Mutations in a minibinder directed at a Citrobacter tail fiber assembly protein

A tyrosine projects from a helix of the target, a tail fiber assembly protein from Citrobacter, offering a binder both an aromatic surface and a hydroxyl group. A 91-residue helical minibinder was modelled against this site. All structures and binding outcomes were computed, with designs judged by their predicted interfaces rather than by measurement.

Target sequence: MKYFTSVPLGLYNDESNDIPGGAIRIDDELYQKLIIGQATGSFIQADENGNPILIDEVSLSHEQQVIQAMTQKELLLTRASEEISWRQDAFEMGIATEEEIRMLKSWREYRVMLMRVDVSTHLEINWPHLP

Starting binder: SKNISPEDQAKVEEKEQDVKDFLKEMEESDFSEAQAFQKYVDMIMKLRKEALKLVEEGSMDAANEITNMINGLRESPVGVQYVKMLKLLSQ

Co-folded model of the target and the binder:
């Protein structure tokens, strides 16, 4: 016999598993369909009656693009913070050159624009130009 | 376990250990959000690949063990944060 639970979320075969409390019975066809769906990128959840259904998710290639963009944004923010930090120190100590003060402002403007970049968009990401 | 071949059980146990090691790494490391999500996606993809291979071999109960691990990871702390991010993308 095959079973489904929503807490914990899972599928079970009583020939292979101990069956959790509160499990509902499912037929062999549904058991196989749900396993194949999950192996190919869908997820299970319970419907309003407690029955298992498959749900779709965002494309794996889009997920990878978002993660890659998040990584790039993090690296650029780290760079900007480093460029600001030592110039801010020089300014506060009263030893900053005119060039260091000008670049401090440019790096701060860059960091603000970079913080506003939406890395989750399906549209082309508009990265601000490095100072 | 009762209807899973010794060969398939070894594959399941290897993936169980991989998941355990992953969760320990997530708990003990100072990963950025992006780094944590990348490692999470890599682990999910690794599990999906093994589950699909087991399905193609007709080893449905072994594949189920792997897909139950996927469900458990989705409920882990990093998984919850990742799903939250995906929901924002779908709006």

The starting binder's third helix lay against that tyrosine, target Y31, and the neighbouring strand. Each variant was made from, and compared with, the best design so far, called the template. Mutated positions always belong to the binder.

The first variant was A63M/E65Q/Y82R. In helix 3, A63 grazed target I35 and E65 hydrogen-bonded to target N17, while Y82 in helix 4 bonded to target E63. It ranked far worse. M63 reached target I35, I36 and A39, and R82 formed salt bridges with target E57 and E63, but Q65 lost the N17 bond. That loss, or crowding by methionine, may have outweighed the gains.

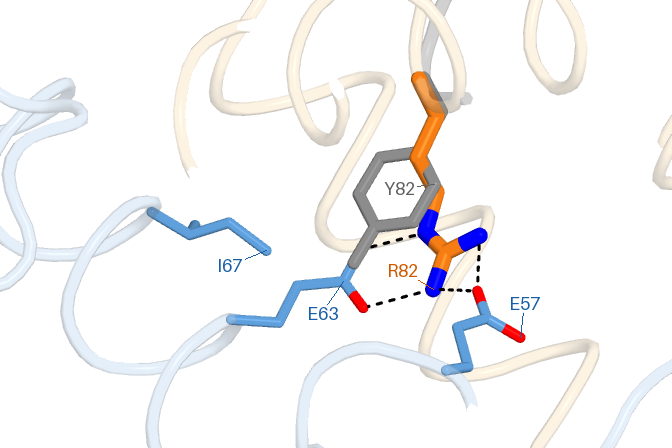
Y82R with target E57, E63 and I67, showing the old side chain in gray, the new one in orange and target residues in blue. In every panel, a dashed line is a polar contact in that particular model; the text counts only contacts that most of the models share.

M26I/D42N changed positions in helices 1 and 2 that had no consistent contact with the target. The pair was predicted to strengthen binding and became the template. I26 stayed out of the interface, and N42 brushed target E124. Removing a negative charge near that glutamate plausibly helped, although neither mutation was tested alone.

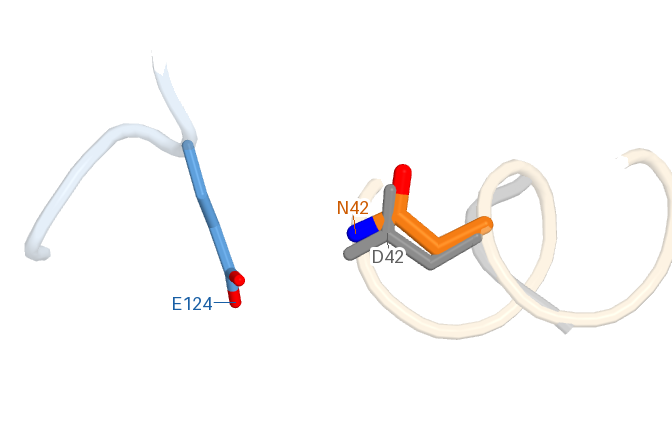
D42N near target E124, with the old binder superimposed on the new pose.

Q35R/K39M/L52F altered helix 2, where Q35 lay against target W127 and bonded to its backbone, K39 was free, and L52 skimmed target A39 and T40. This variant ranked worse. F52 met T40, but neither R35 nor M39 engaged the target, so the lost backbone bond was a possible cause.

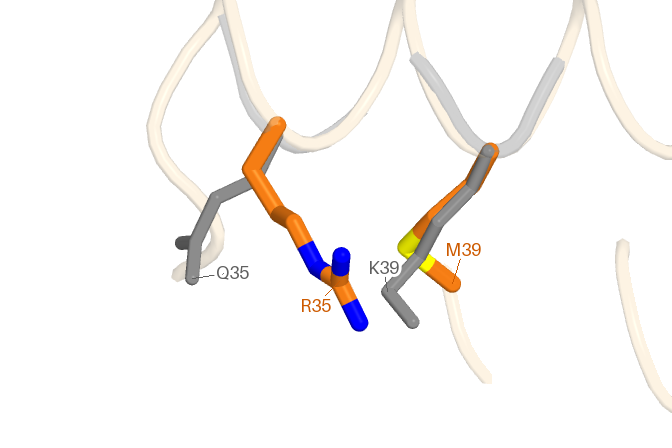
Q35R and K39M, with the old binder superimposed on the new pose and no target residue near enough to draw.

In D61Q/A63V, the aspartate being replaced hydrogen-bonded to target N13 and Y31, and the alanine sat close to target I35. A far weaker binder was expected, and the complex could not be modelled with confidence. Glutamine may have been too long for the polar site, or branched valine awkward in the helix. Both variants that enlarged A63 fared badly, though each carried other mutations.

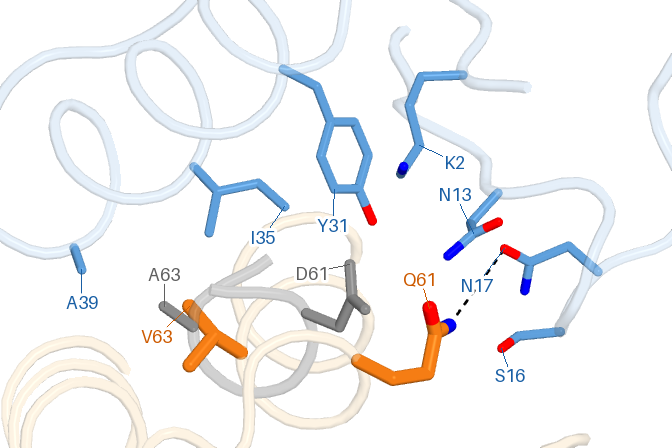
D61Q and A63V with target residues including N13, Y31 and I35.

E33Q/F37D replaced helix 2 residues that lightly touched target Q72 and Q68, respectively. The ranking hardly moved. Neither new side chain reached the target, while binder R48 gained contacts with target G41 and F43. The original contacts were probably too marginal to matter.

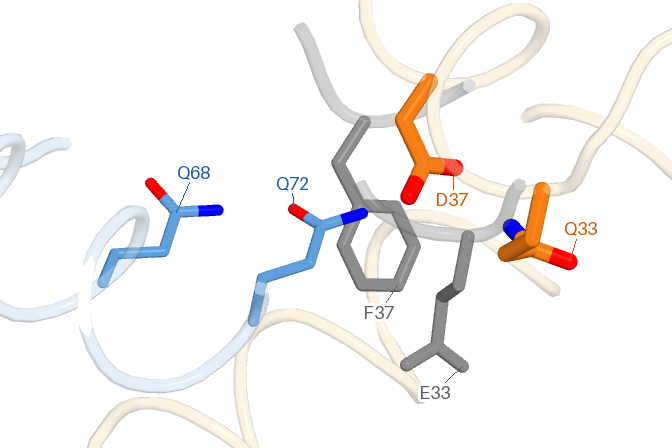
F37D and E33Q with target Q68 and Q72.

V41F/V55I/M60F enlarged hydrophobic side chains in helices 2 and 3. V41 had no partner, V55 rested on target I36, and M60 covered target Y31, Q32, I35 and I36. The variant ranked better and became the template. F41 met target L60, E63, Q64 and I67, I55 spanned I35 and I36, and F60 kept methionine's partners except Y31. The binder also moved, bringing the start of helix 2 to target M70 and E74. Greater burial of nonpolar surface was a likely reason, with no single mutation isolated.

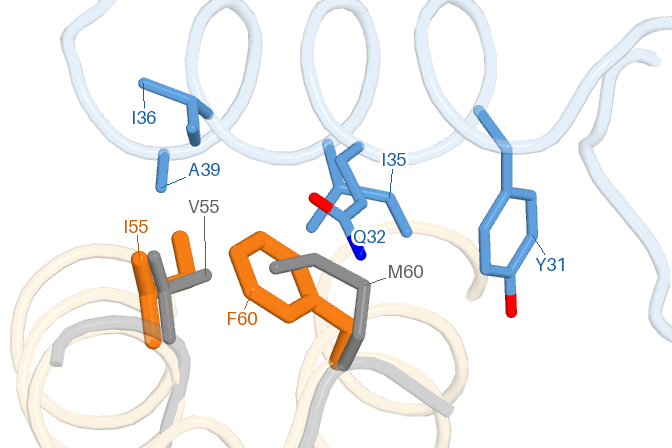
M60F and V55I with target Y31, Q32, I35, I36 and A39.

L52N/T67D placed more polar groups where L52 met target A39 and T67, in helix 3, met target Q38. Predicted binding was essentially unchanged. Both contacts survived, and N52 added a hydrogen bond to the A39 backbone, perhaps offsetting the loss of leucine's nonpolar surface.

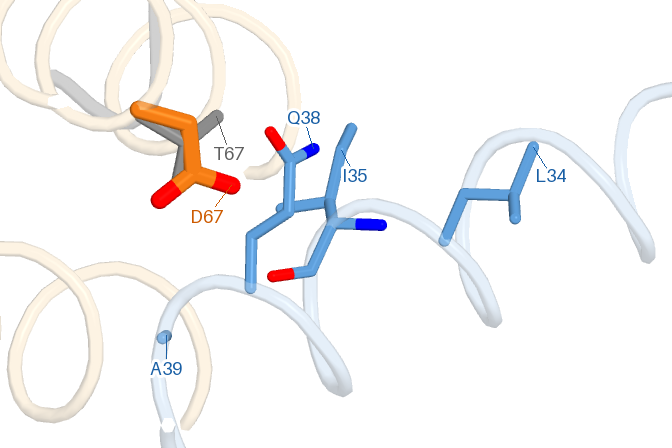
T67D with target L34, I35, Q38 and A39.

In F37A/T67V/E75Y, the original residues lay against target M70, against Q38 and just within reach of L9, respectively. The variant ranked level with the template. A37 only grazed target I67, V67 added target A39, and Y75 leaned on L9, while binder N68 lost its bond to the target L11 backbone. Gains and losses may have cancelled.

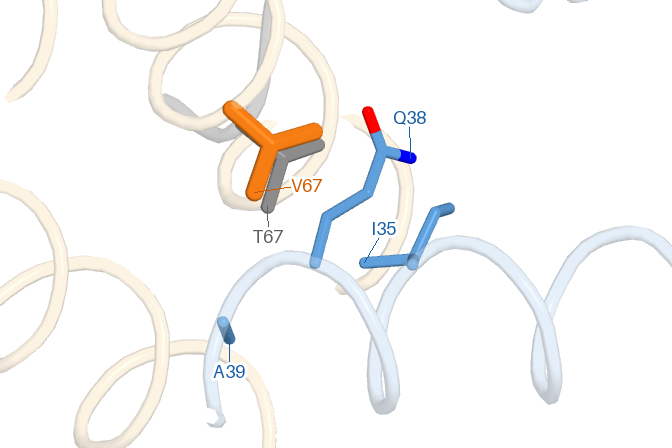
T67V with target I35, Q38 and A39.

F41Y/I55Y put tyrosines in place of the phenylalanine contacting target L60, E63, Q64 and I67 and the isoleucine on target I35 and I36. These mutations were predicted to weaken binding. Y55 extended to target Q32, but Y41 left the interface and other helix 2 contacts disappeared. A poorly accommodated hydroxyl at 41, or excess bulk at 55, could have displaced the helix.

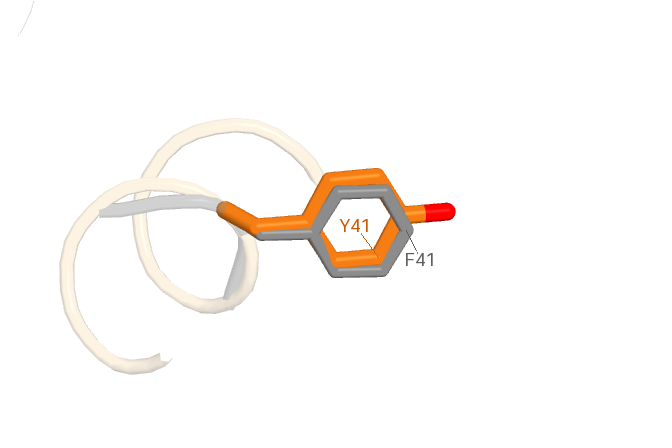
F41Y, with the old binder superimposed on the new pose and no target residue near enough to draw.

N3K/L88V changed an N-terminal loop residue hydrogen-bonded to target E15 and a helix 4 leucine resting on target E57 and V58. No clear change in rank followed. K3 touched E15 without the bond, V88 only brushed target S120, and binder K87 lost its salt bridge to target D118. Binder L89 gained contact with S120, possibly compensating.

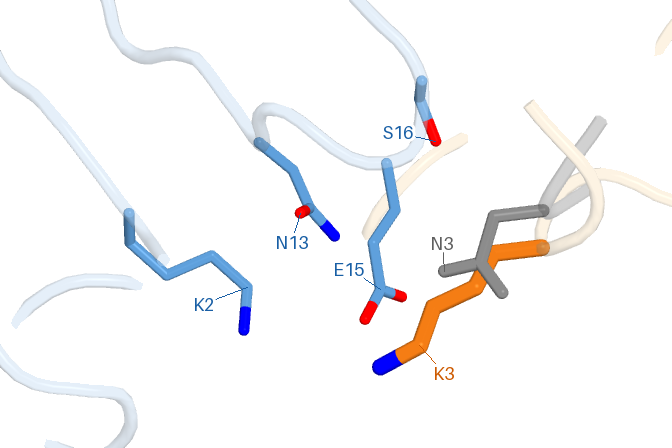
N3K with target K2, N13, E15 and S16.

N64F/E75Q replaced a helix 3 asparagine bonded to target Y31 and the L11 backbone, together with the glutamate near target L9. The result ranked far worse. F64 still contacted target L11, Y31 and I35 but could not hydrogen-bond, and binder D61 and E65 lost their bonds to target N13 and N17. Q75 made no contact. The ring probably disrupted the surrounding polar network.

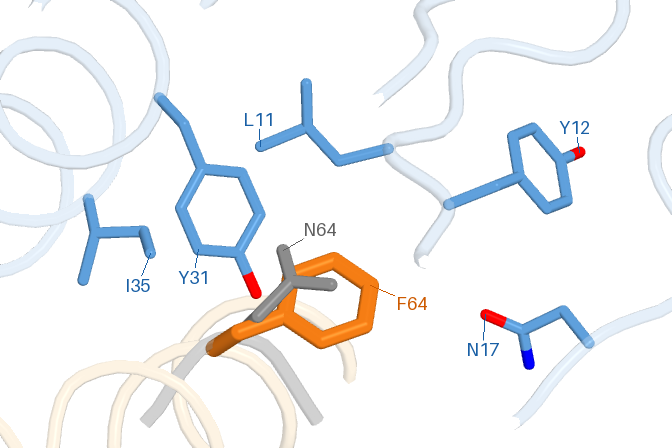
N64F with target L11, Y12, N17, Y31 and I35.

In R48D/E65D/N68L, R48 of helix 2 had lain across target A39 and G41, while E65 and N68 bonded to target N17 and the L11 backbone. The variant was expected to be a weaker binder. D65 kept its bond, but D48 retained only glancing contacts, and L68 traded the backbone bond for contact with target G10 and Y12. Aspartate's short reach at 48 and leucine's lack of a polar group may both have contributed.

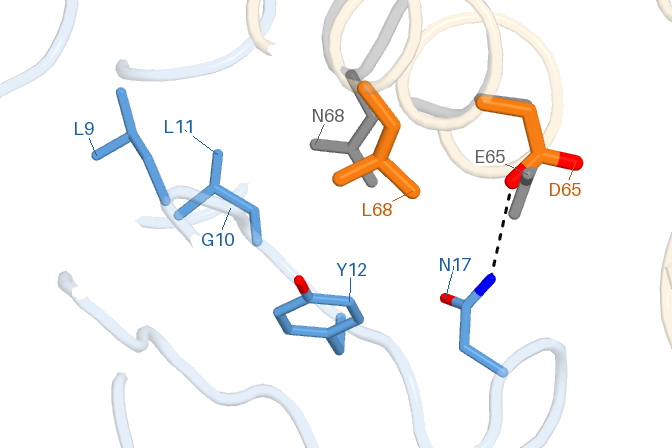
N68L and E65D with target L9, G10, L11, Y12 and N17.

L52W/E65L/L88W altered the residues facing target A39, N17 and the E57–V58 loop, respectively. It ranked below the template. W52 met target T40 instead, W88 kept only V58, and L65 could not bond to N17. The large rings apparently gained too little to repay that loss.

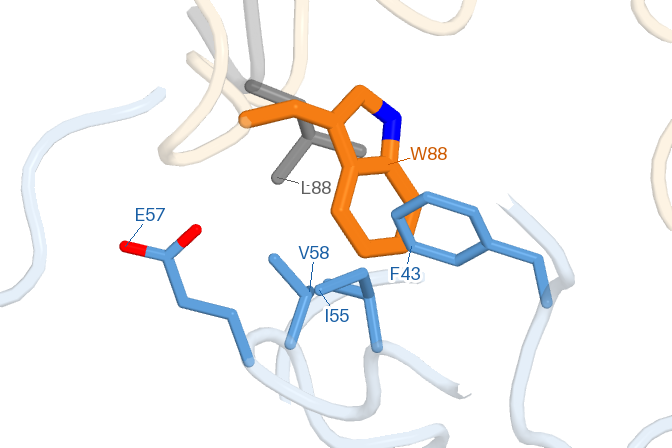
L88W with target F43, I55, E57 and V58.

S1Q/L52I/R74A changed a terminal serine near target E15 and S16, the leucine on target A39, and a helix 3 arginine that lay on target F43 and paired with target E57. Binding was predicted to weaken. I52 preserved its contact, whereas Q1 and A74 made none. Losing the arginine's salt bridge and packing was the likeliest explanation.

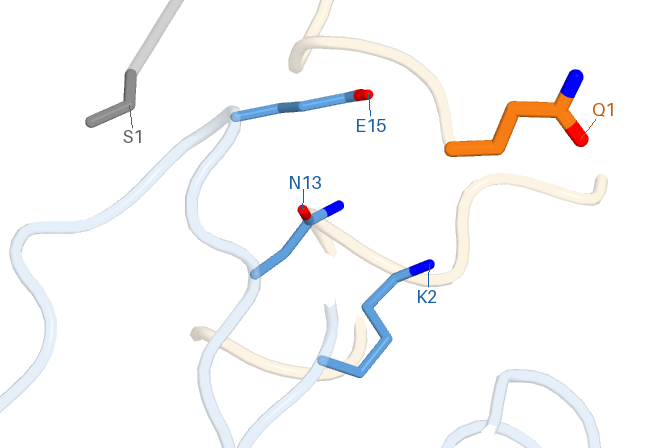
S1Q with target K2, N13 and E15, with the old binder superimposed on the new pose.

F37H/A51N mutated helix 2 residues that rested on target M70 and skimmed target A39. The variant ranked far worse. H37 lost contact, N51 pressed against A39, and the binder reoriented away from target M70 and E74, despite new bonds from binder R48 to the target backbone. Because position 37 had tolerated aspartate and alanine, crowding at 51 seemed the more probable cause.

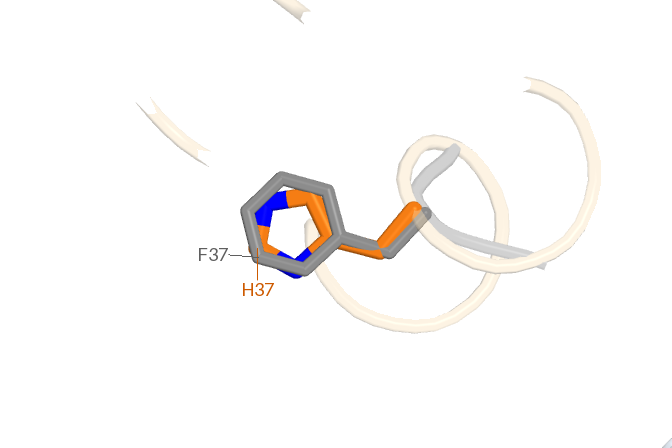
F37H, with the old binder superimposed on the new pose and no target residue near enough to draw.

N71Q/E75A changed helix 3 residues that both approached target L9, with N71 also bonding to target Q38. The ranking stayed about the same. Q71 kept both interactions, suggesting that either amide could serve, and A75 made no contact. The start of helix 2 slid from target M70 and E74 toward Q72 and L76.

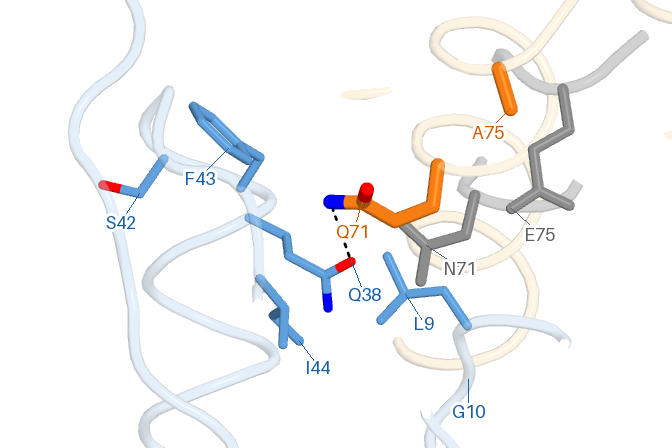
N71Q and E75A with target residues including L9, Q38 and F43.

Y82L/K87A/L88Q altered helix 4, where Y82 contacted target I67 and bonded to E63, K87 paired with target D118, and L88 lay on target E57 and V58. A weaker binder was predicted. L82 merely brushed E63, and the other two lost contact. The K87 salt bridge had been lost before without penalty, pointing to Y82L or the combined losses.

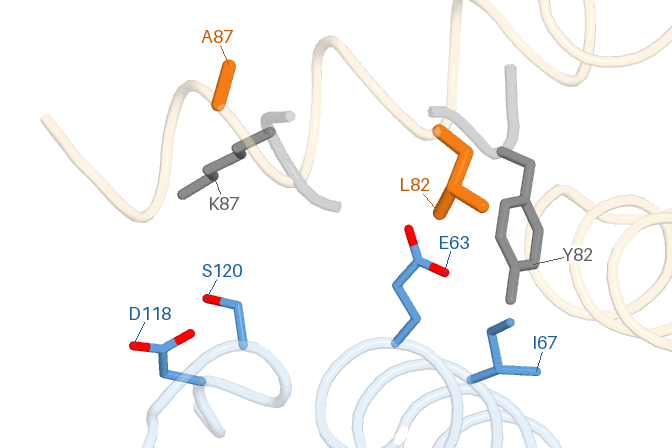
Y82L and K87A with target E63, I67, D118 and S120.

S29T/L89F changed a loop serine and a helix 4 leucine, neither of which consistently touched the target. The variant ranked far better and became the template. T29 remained free, while F89 settled against target L60, I67, Q68 and T71. The start of helix 2 moved to target Q72, L76 and L130. A similar movement had brought no gain with N71Q/E75A, so burial of the ring was the likelier reason, although L89F was not tested alone.

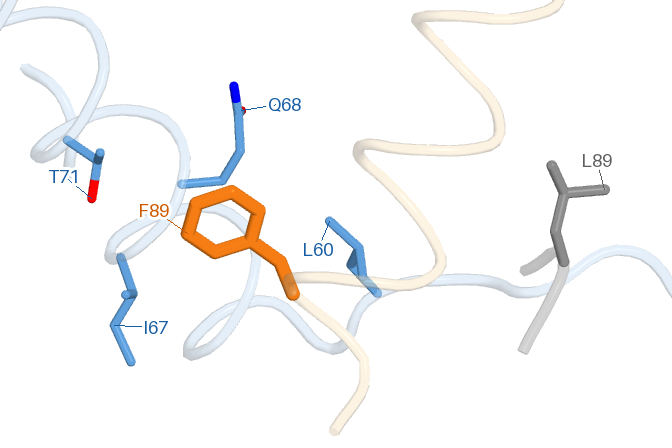
L89F with target L60, I67, Q68 and T71, with the old binder superimposed on the new pose.

This design was the best overall. It carried M26I/S29T/V41F/D42N/V55I/M60F/L89F, had a confidently predicted interface and ranked far better than the starting binder.

Final binder: SKNISPEDQAKVEEKEQDVKDFLKEIEETDFSEAQAFQKYFNMIMKLRKEALKLIEEGSFDAANEITNMINGLRESPVGVQYVKMLKLFSQ

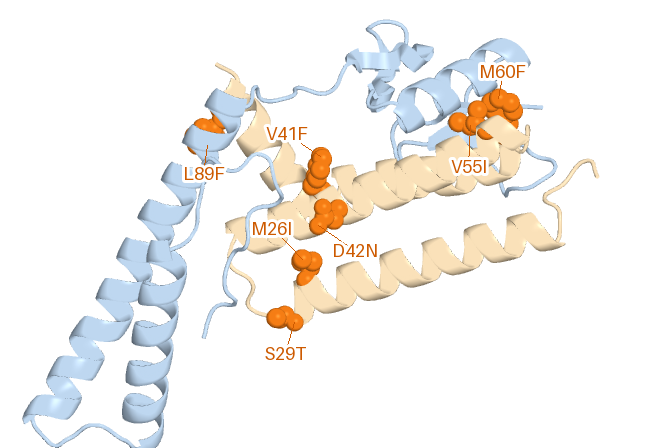
The final complex, with the target in pale blue, the binder in pale orange and side chains that differ from the start as orange spheres.

The predictions favored a polar centre on helix 3, with binder D61, N64, E65 and N68 bonding to target N13, Y31, N17 and the L11 backbone. They also favored an amide at 71 for target Q38 and an arginine at 74 for target F43 and E57. Hydrophobic side chains flanked this centre, with binder I55 and F60 over target I35 and I36, and F89 against target L60 and I67, the patch that F41 had occupied in an earlier pose. Neutral amides at binder positions 35, 38 and 42 suited the target's C-terminal loop from E124 to H129.

Although always tested alongside other mutations, the changes the predictions disfavored were larger residues at 51 and 63, aromatic rings at 52, 55 and 64, and removal of the polar groups facing target N17, E57 and Y31. Positions 67 and 75 appeared more tolerant. Extra contacts were seldom enough when an established hydrogen bond was given up for them.